# Two helices on a thioredoxin-like site

The target is a thioredoxin domain-containing protein from the bacterium Dokdonia, and the binder is a 64-residue minibinder.

Target sequence: MKHIAFLLFISTVTLQAQEAKWYTDFDKAKKIAQRQGKPIIMYFTGSDWCGPCKMLKKDLWETDKFIQQADDFVLLEVDIPFREDIISPEQKKKNMKLQDKYNKDKSFPTVLLLDSNGKRKDEVSGYSMLRDTAPYYAFFNKARRSR

Starting binder sequence: QKKLSLEEIKKKFIEYYEDQIKYFMYYVKKFIKNGGDDDDLKKQLLILLRNILRDFKEFLEEVQ

The predicted pose of the binder on its target:
């Protein structure tokens, strides 16, 4: 009886879904990735203006299916908004440098796989009006197999 | 691939890009009001517009 009550308690606690942890500092993300032996997912978004990015957030980033596997990676969000009140000017300057280095096509959304030293390994980009998330899950599955 | 009616195309386009177009129109007005001198704003506007055009081109290829 004590073990049954404990299992039910654990079950109810795990139903409090947790959001994935997104970093905003690339140097910090690299240090964490190195310590934990994890690859980095670098996500370029325009949080206020990018329609496809907003839909991808609903269809992928906020879903339990993605969140359950998020701990396999160190997640880095690189947001480039139009509004000046979403991120600090210092953060935007850093994000613009990352865009110039890693997203030269300036495509949104763009998701990169990096090793823990910041070397580019793979990419998936775009999210069409057909709203098909399969390329993103294929990208994550491939990334996990190559660890 | 998938054949969509004209009404479905209109609905999906509005759902995806209405806010992005509103952003373009708002910030174009701001750019003009500032005398056209804000190079960072000009760059962001061009990126926004380029992404709509690329996405629409790719959409047309997917529904052939």

Nothing here was measured in a laboratory: the structures and the binding outcomes alike are computational predictions.

## The site and the starting pose

The site gathers several loops and helix ends of the target. W49 and C50 belong to the WCGPC motif typical of thioredoxins, and G51 and P52 follow them. Around these lie F82, the loop from D105 to F108, and the stretch from S125 to R131. Much of this surface is greasy or aromatic, with exposed backbone and a few charges between.

Two binder helices cover it in opposite directions. Helix 1 runs from K12, near the target's M129, to Y27, near F82. Helix 2 starts at L41, by F82, and ends around E62, by S128 and L130. Each mutant below is built on the working design, meaning the best one so far.

## Helix 2, from W49 to S128

The first mutant combines L4→F + F13→Y + R54→L. Its complex with the target is predicted to be far weaker than that of the working design, which stays unchanged. In helix 2, R54 hydrogen-bonds to S107 and to the backbone of F108; L54 only grazes S107. Leucine cannot form hydrogen bonds through its side chain, a likely part of the loss. Y13 still packs on M129, and F4 makes only slight contact there. With three replacements at once, the blame can't be assigned.

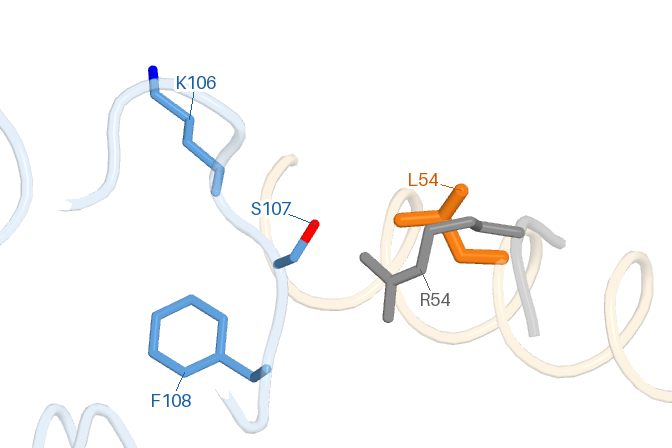
R54→L beside the target's K106, S107 and F108, with the old side chain in gray, the new one in orange and the target's residues in blue. Throughout, dashed lines are the polar contacts of just the one model drawn; the description keeps to bonds found in a majority of the models.

Next comes L48→I, in the middle of helix 2. This mutant looks like a worse binder than the working design, so L48 stays. Both side chains pack on the target's W49 and F82, so the list of direct contacts doesn't explain the prediction. The two are equally greasy but differently shaped, and isoleucine's branch close to the backbone may fit less well.

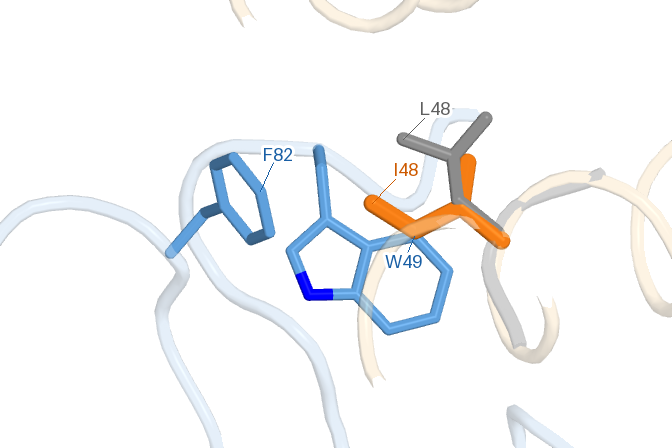
L48→I beside the target's W49 and F82.

E58→R sits further along helix 2. The replacement is predicted to improve affinity for the target, and R58 is carried forward. E58 has no steady contact with the target, while R58 lightly touches S125 and S128. Elsewhere, the binder's E15 and D19 lose salt bridges to R131 and K54. Contacts this slight don't really account for the gain.

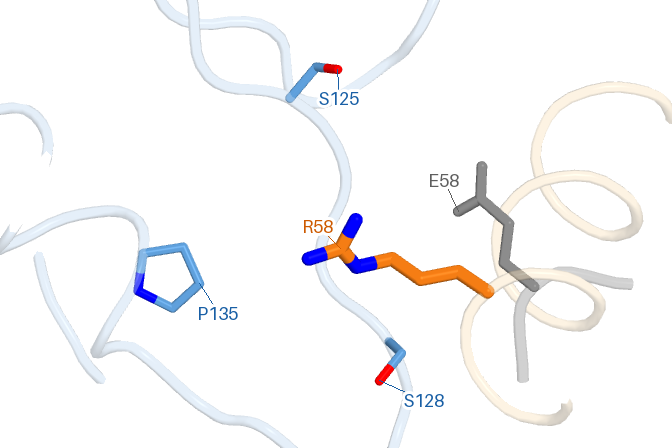
E58→R beside the target's S125, S128 and P135.

## Around W49, F82 and M129

Y23→A replaces a large aromatic side chain in helix 1 with a single methyl group. The modelled complex binds far less tightly than the working design, and Y23 is kept. Y23 packs on the target's D48, W49 and F82; A23 has no steady contact at all. The simplest inference is that alanine is too small to cover this aromatic patch.

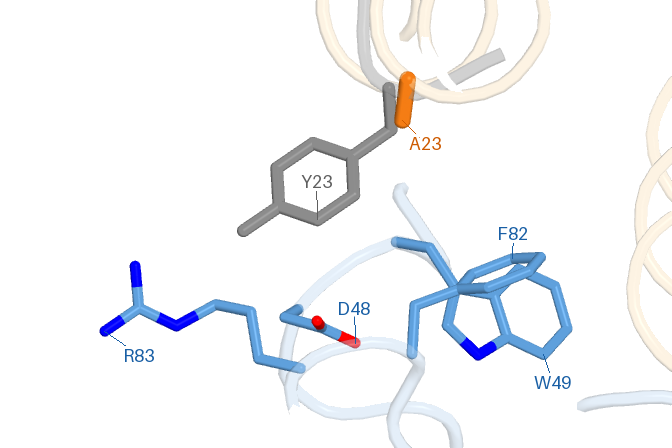
Y23→A beside the target's D48, W49, F82 and R83.

F59→W, near the end of helix 2, exchanges one aromatic side chain for a bulkier one. The mutant looks like a worse binder in the prediction, and F59 remains. F59 packs on the target's M129 and L130, whereas W59 keeps only M129. Tryptophan's extra bulk may not suit the space here, even though it is just as aromatic.

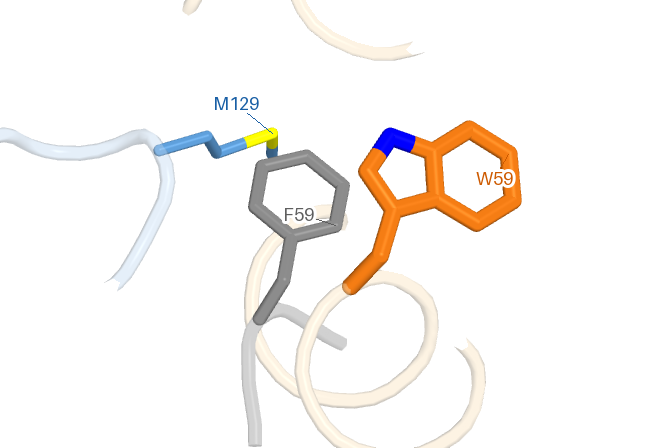
F59→W beside the target's M129, with the old binder laid onto the new pose.

Q44→K places a positive charge near the start of helix 2. The replacement leaves predicted affinity about where it was, and the working design keeps Q44. Q44 hydrogen-bonds to the backbone of P81 and packs on F82. K44 still packs on F82 and hydrogen-bonds to that residue's backbone instead, but it now sits close to the target's K92. The new hydrogen bond may offset the repulsion between two like charges.

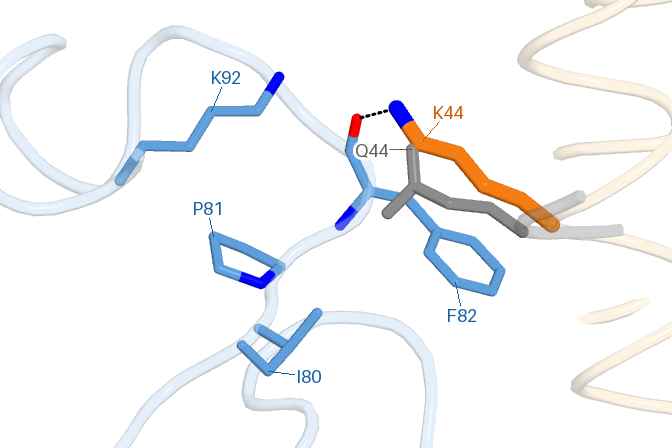
Q44→K beside the target's I80, P81, F82 and K92.

N51→Q keeps the same amide group but lengthens the side chain by one carbon. Its complex is predicted to be weaker than the working design's, so N51 stays. N51 hydrogen-bonds to the backbone of both K106 and F108 and packs on S107 and F108. Q51 keeps the bond to F108 and gains packing on W49, but loses the bond to K106 and the packing on S107. The shorter amide seems the better match for this loop.

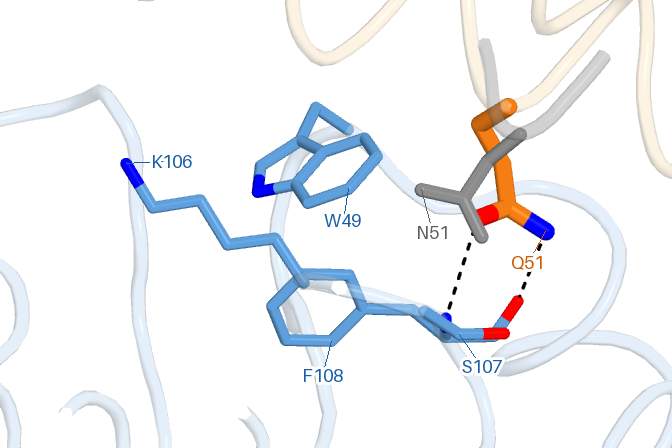
N51→Q beside the target's W49, K106, S107 and F108.

F59→L returns to the end of helix 2, this time with a smaller side chain. The mutant looks like a far worse binder than the working design, again by prediction, and F59 is retained. L59 packs on M129 but, like W59, loses L130. Leucine is greasy enough for the spot, but it lacks phenylalanine's flat ring and some of its size, which may be what the methionine surface misses.

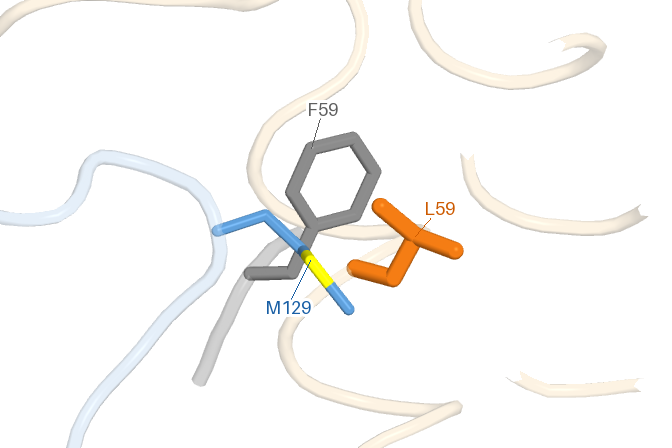
F59→L beside the target's M129, with the old binder laid onto the new pose.

## Helix 1 over P52 and M55

Y16→F + D19→P + L48→I changes both helices together. The trio is predicted to weaken affinity for the target greatly, and none of it is kept. F16 loses Y16's hydrogen bonds to the backbone of Y127 and S128, yet still packs on P52, M55, S128, M129 and R131. I48 touches the same W49 and F82 as before. Neither D19 nor P19 has a steady contact, but proline tends to disrupt a helix, so it is a suspect. The combination can't settle the matter.

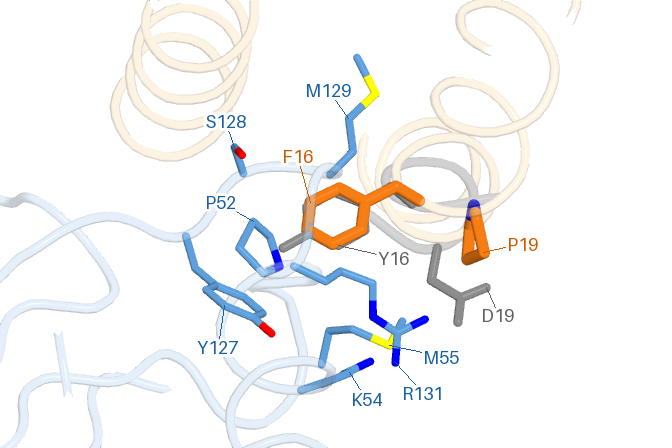
Y16→F and D19→P beside the target's P52, K54, M55, Y127, S128, M129 and R131.

L48→I is then tried alone again, now in the design that carries R58. The complex is once more predicted to bind less tightly than the working design, and L48 stays. I48 still packs on W49 and F82, while the neighboring Y23 and L41 both lose their packing on F82. As before, a slightly poorer fit of the branched side chain is a reasonable guess, and no more than that.

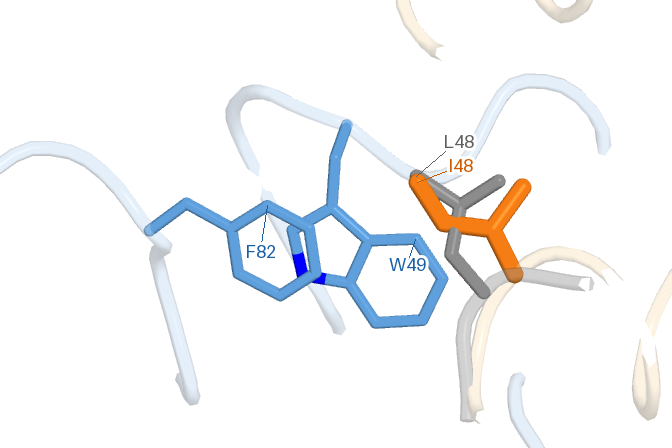
L48→I beside the target's W49 and F82.

Y16→F + Y17→F + D55→N removes two hydroxyls from helix 1 and a negative charge from helix 2. This mutant looks like a better binder than the working design in the prediction, and all three replacements are carried forward. F16 gives up its backbone hydrogen bonds but still packs on P52, M55, Y127, S128 and M129. F17 loses Y17's contact with P52, and N55 only brushes that residue. Helix 1 appears to tolerate losing its hydroxyls when the greasy packing survives, but the gain belongs to the trio, not to any one member.

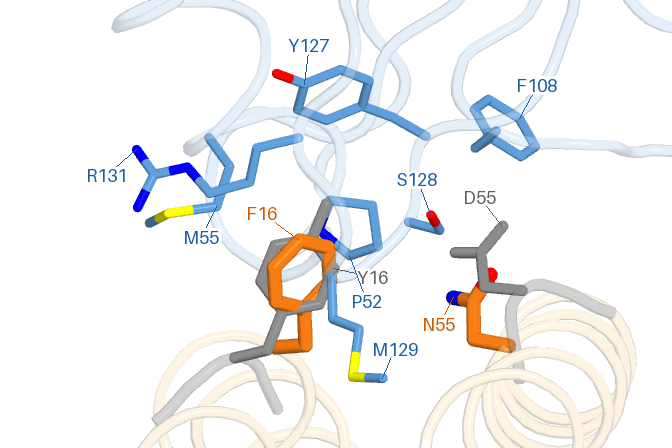
Y16→F and D55→N beside the target's P52, M55, F108, Y127, S128, M129 and R131.

## From D48 across to M129

Y23→L tests a greasy side chain without a ring. The replacement is predicted to weaken affinity for the target, and Y23 stays in place. Y23 packs on D48, W49, F82 and R83; L23 holds on to W49 alone. Leucine is larger than alanine but still lacks both the ring and the hydroxyl, so it probably covers this mixed aromatic and polar corner poorly.

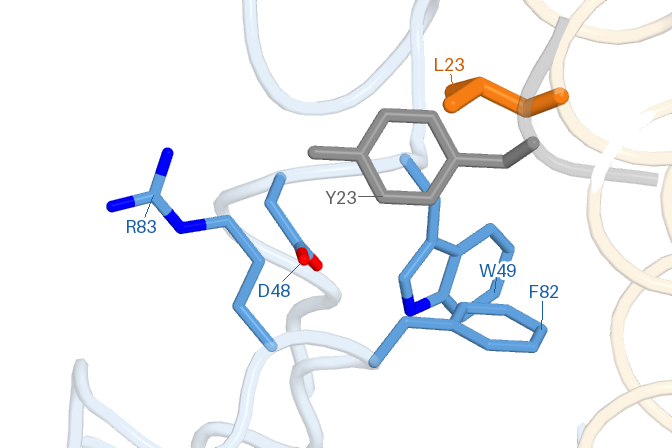
Y23→L beside the target's D48, W49, F82 and R83.

F13→M + D19→P + Q44→H spreads three replacements along both helices. The resulting complex is predicted to bind far less tightly than the working design, which is left as it was. Residue 13 has no steady contact before or after. P19 loses D19's salt bridge to K54, since proline carries no charge. H44 keeps F82 and its hydrogen bond to K92 but loses the one to the backbone of P81. Any of these changes could matter, and nothing here separates them.

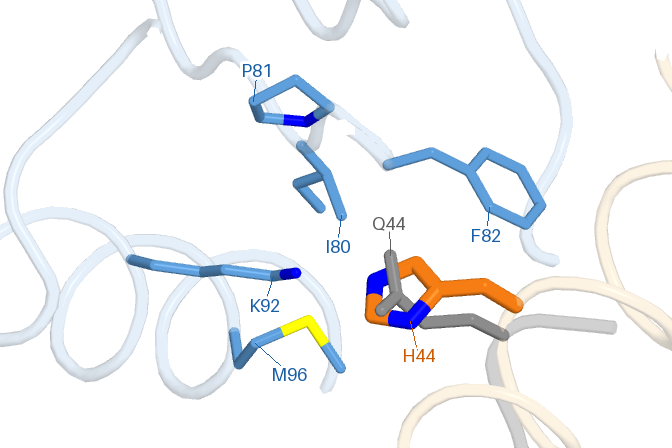
Q44→H beside the target's I80, P81, F82, K92 and M96.

K12→I sits near the start of helix 1. The mutant looks like a better binder than the working design, by prediction, and I12 is carried forward. K12 hydrogen-bonds to the backbone of M129 and packs on its side chain; I12 gives up the hydrogen bond and keeps the packing. A greasy side chain probably suits methionine better than a charged one that prefers water.

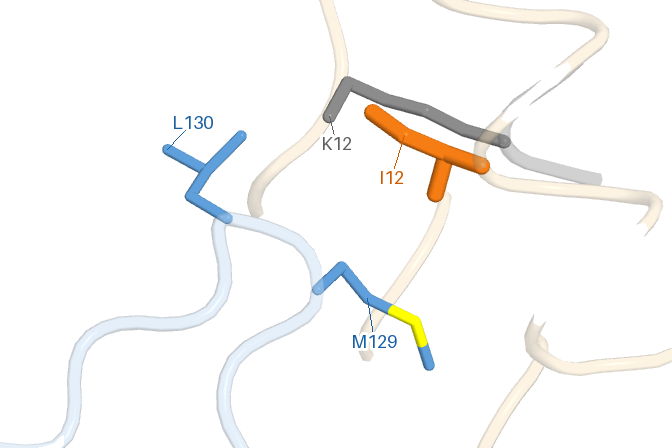
K12→I beside the target's M129 and L130.

## The K92 and D100 side

D38→N + Q44→H + L46→D affects the turn and the first half of helix 2. Predicted affinity for the target falls sharply, and none of the three is adopted. H44 packs on F82 but loses the hydrogen bonds to K92 and to the backbone of P81. Residues 38 and 46 have no steady contact with the target in either version, yet the whole binder shifts its position. A charge in place of L46 may disturb the binder's own packing, though the trio doesn't isolate that effect.

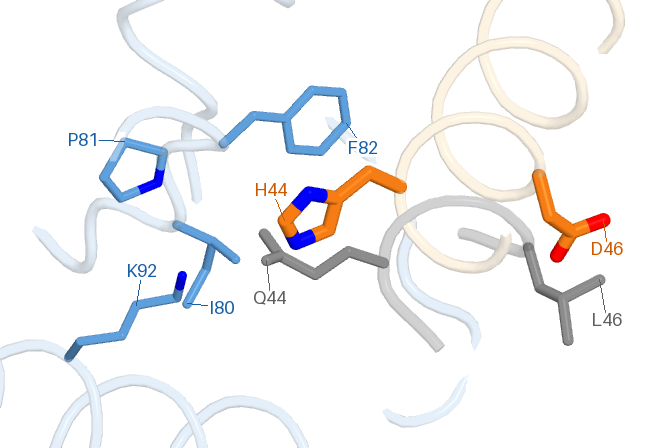
Q44→H and L46→D beside the target's I80, P81, F82 and K92.

K43→D reverses a charge in helix 2. The complex is predicted to bind about as tightly as the working design, so K43 stays. K43 packs on the target's M96 and forms a salt bridge with D100; D43 has no steady contact. Salt bridges exposed to water often add little, which may be why losing this one costs so little.

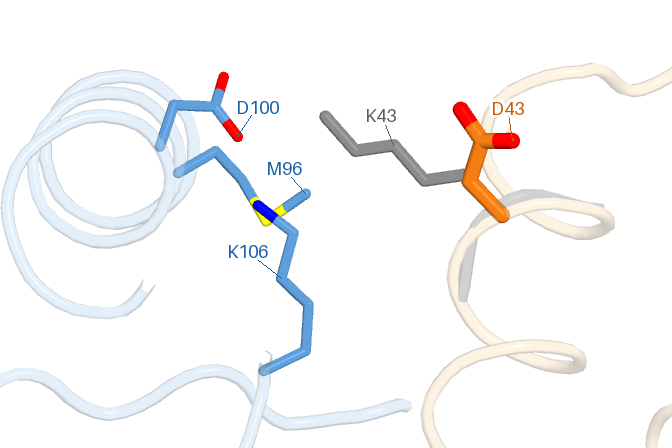
K43→D beside the target's M96, D100 and K106.

The best design overall is therefore the one carrying K12→I + Y16→F + Y17→F + D55→N + E58→R, predicted to bind far better than the start.

Final binder sequence: QKKLSLEEIKKIFIEFFEDQIKYFMYYVKKFIKNGGDDDDLKKQLLILLRNILRNFKRFLEEVQ

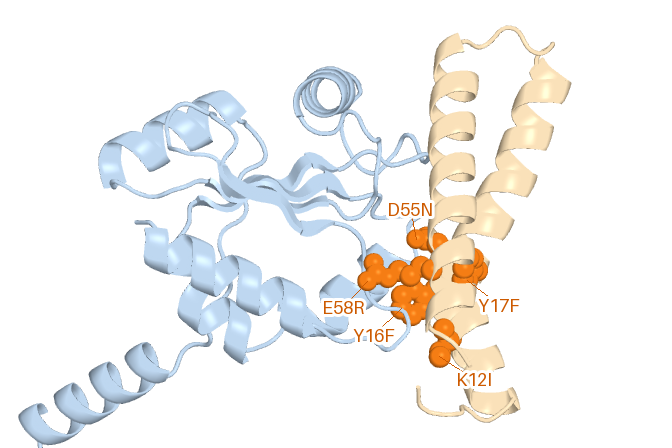
The whole final complex, with the target in pale blue, the binder in pale orange and the side chains that differ from the start as orange spheres.

## What this target wants from a binder

The predictions favor a greasy, well-fitted core with selected polar contacts around it. Over W49 and F82, they favor tyrosine at position 23, where alanine and leucine both fare worse, and leucine at 48, where isoleucine falls short twice.

Toward M129, isoleucine is favored over lysine at 12. Phenylalanine at 59 does better than tryptophan or leucine, although F59 has no steady contact in the final model. Phenylalanines at 16 and 17 and asparagine at 55 are favored only as a set. Arginine is favored over glutamate at 58, for reasons the contacts leave open.

Along the loop from D105 to F108, asparagine at 51 is favored over the longer glutamine. R54 also hydrogen-bonds here, and its loss to leucine was seen only in a poor combination.

Glutamine and lysine are predicted to serve about equally at 44, as are lysine and aspartate at 43. Proline at 19, histidine at 44 and aspartate at 46 are best treated with caution: each appeared only in combinations predicted to bind far less tightly.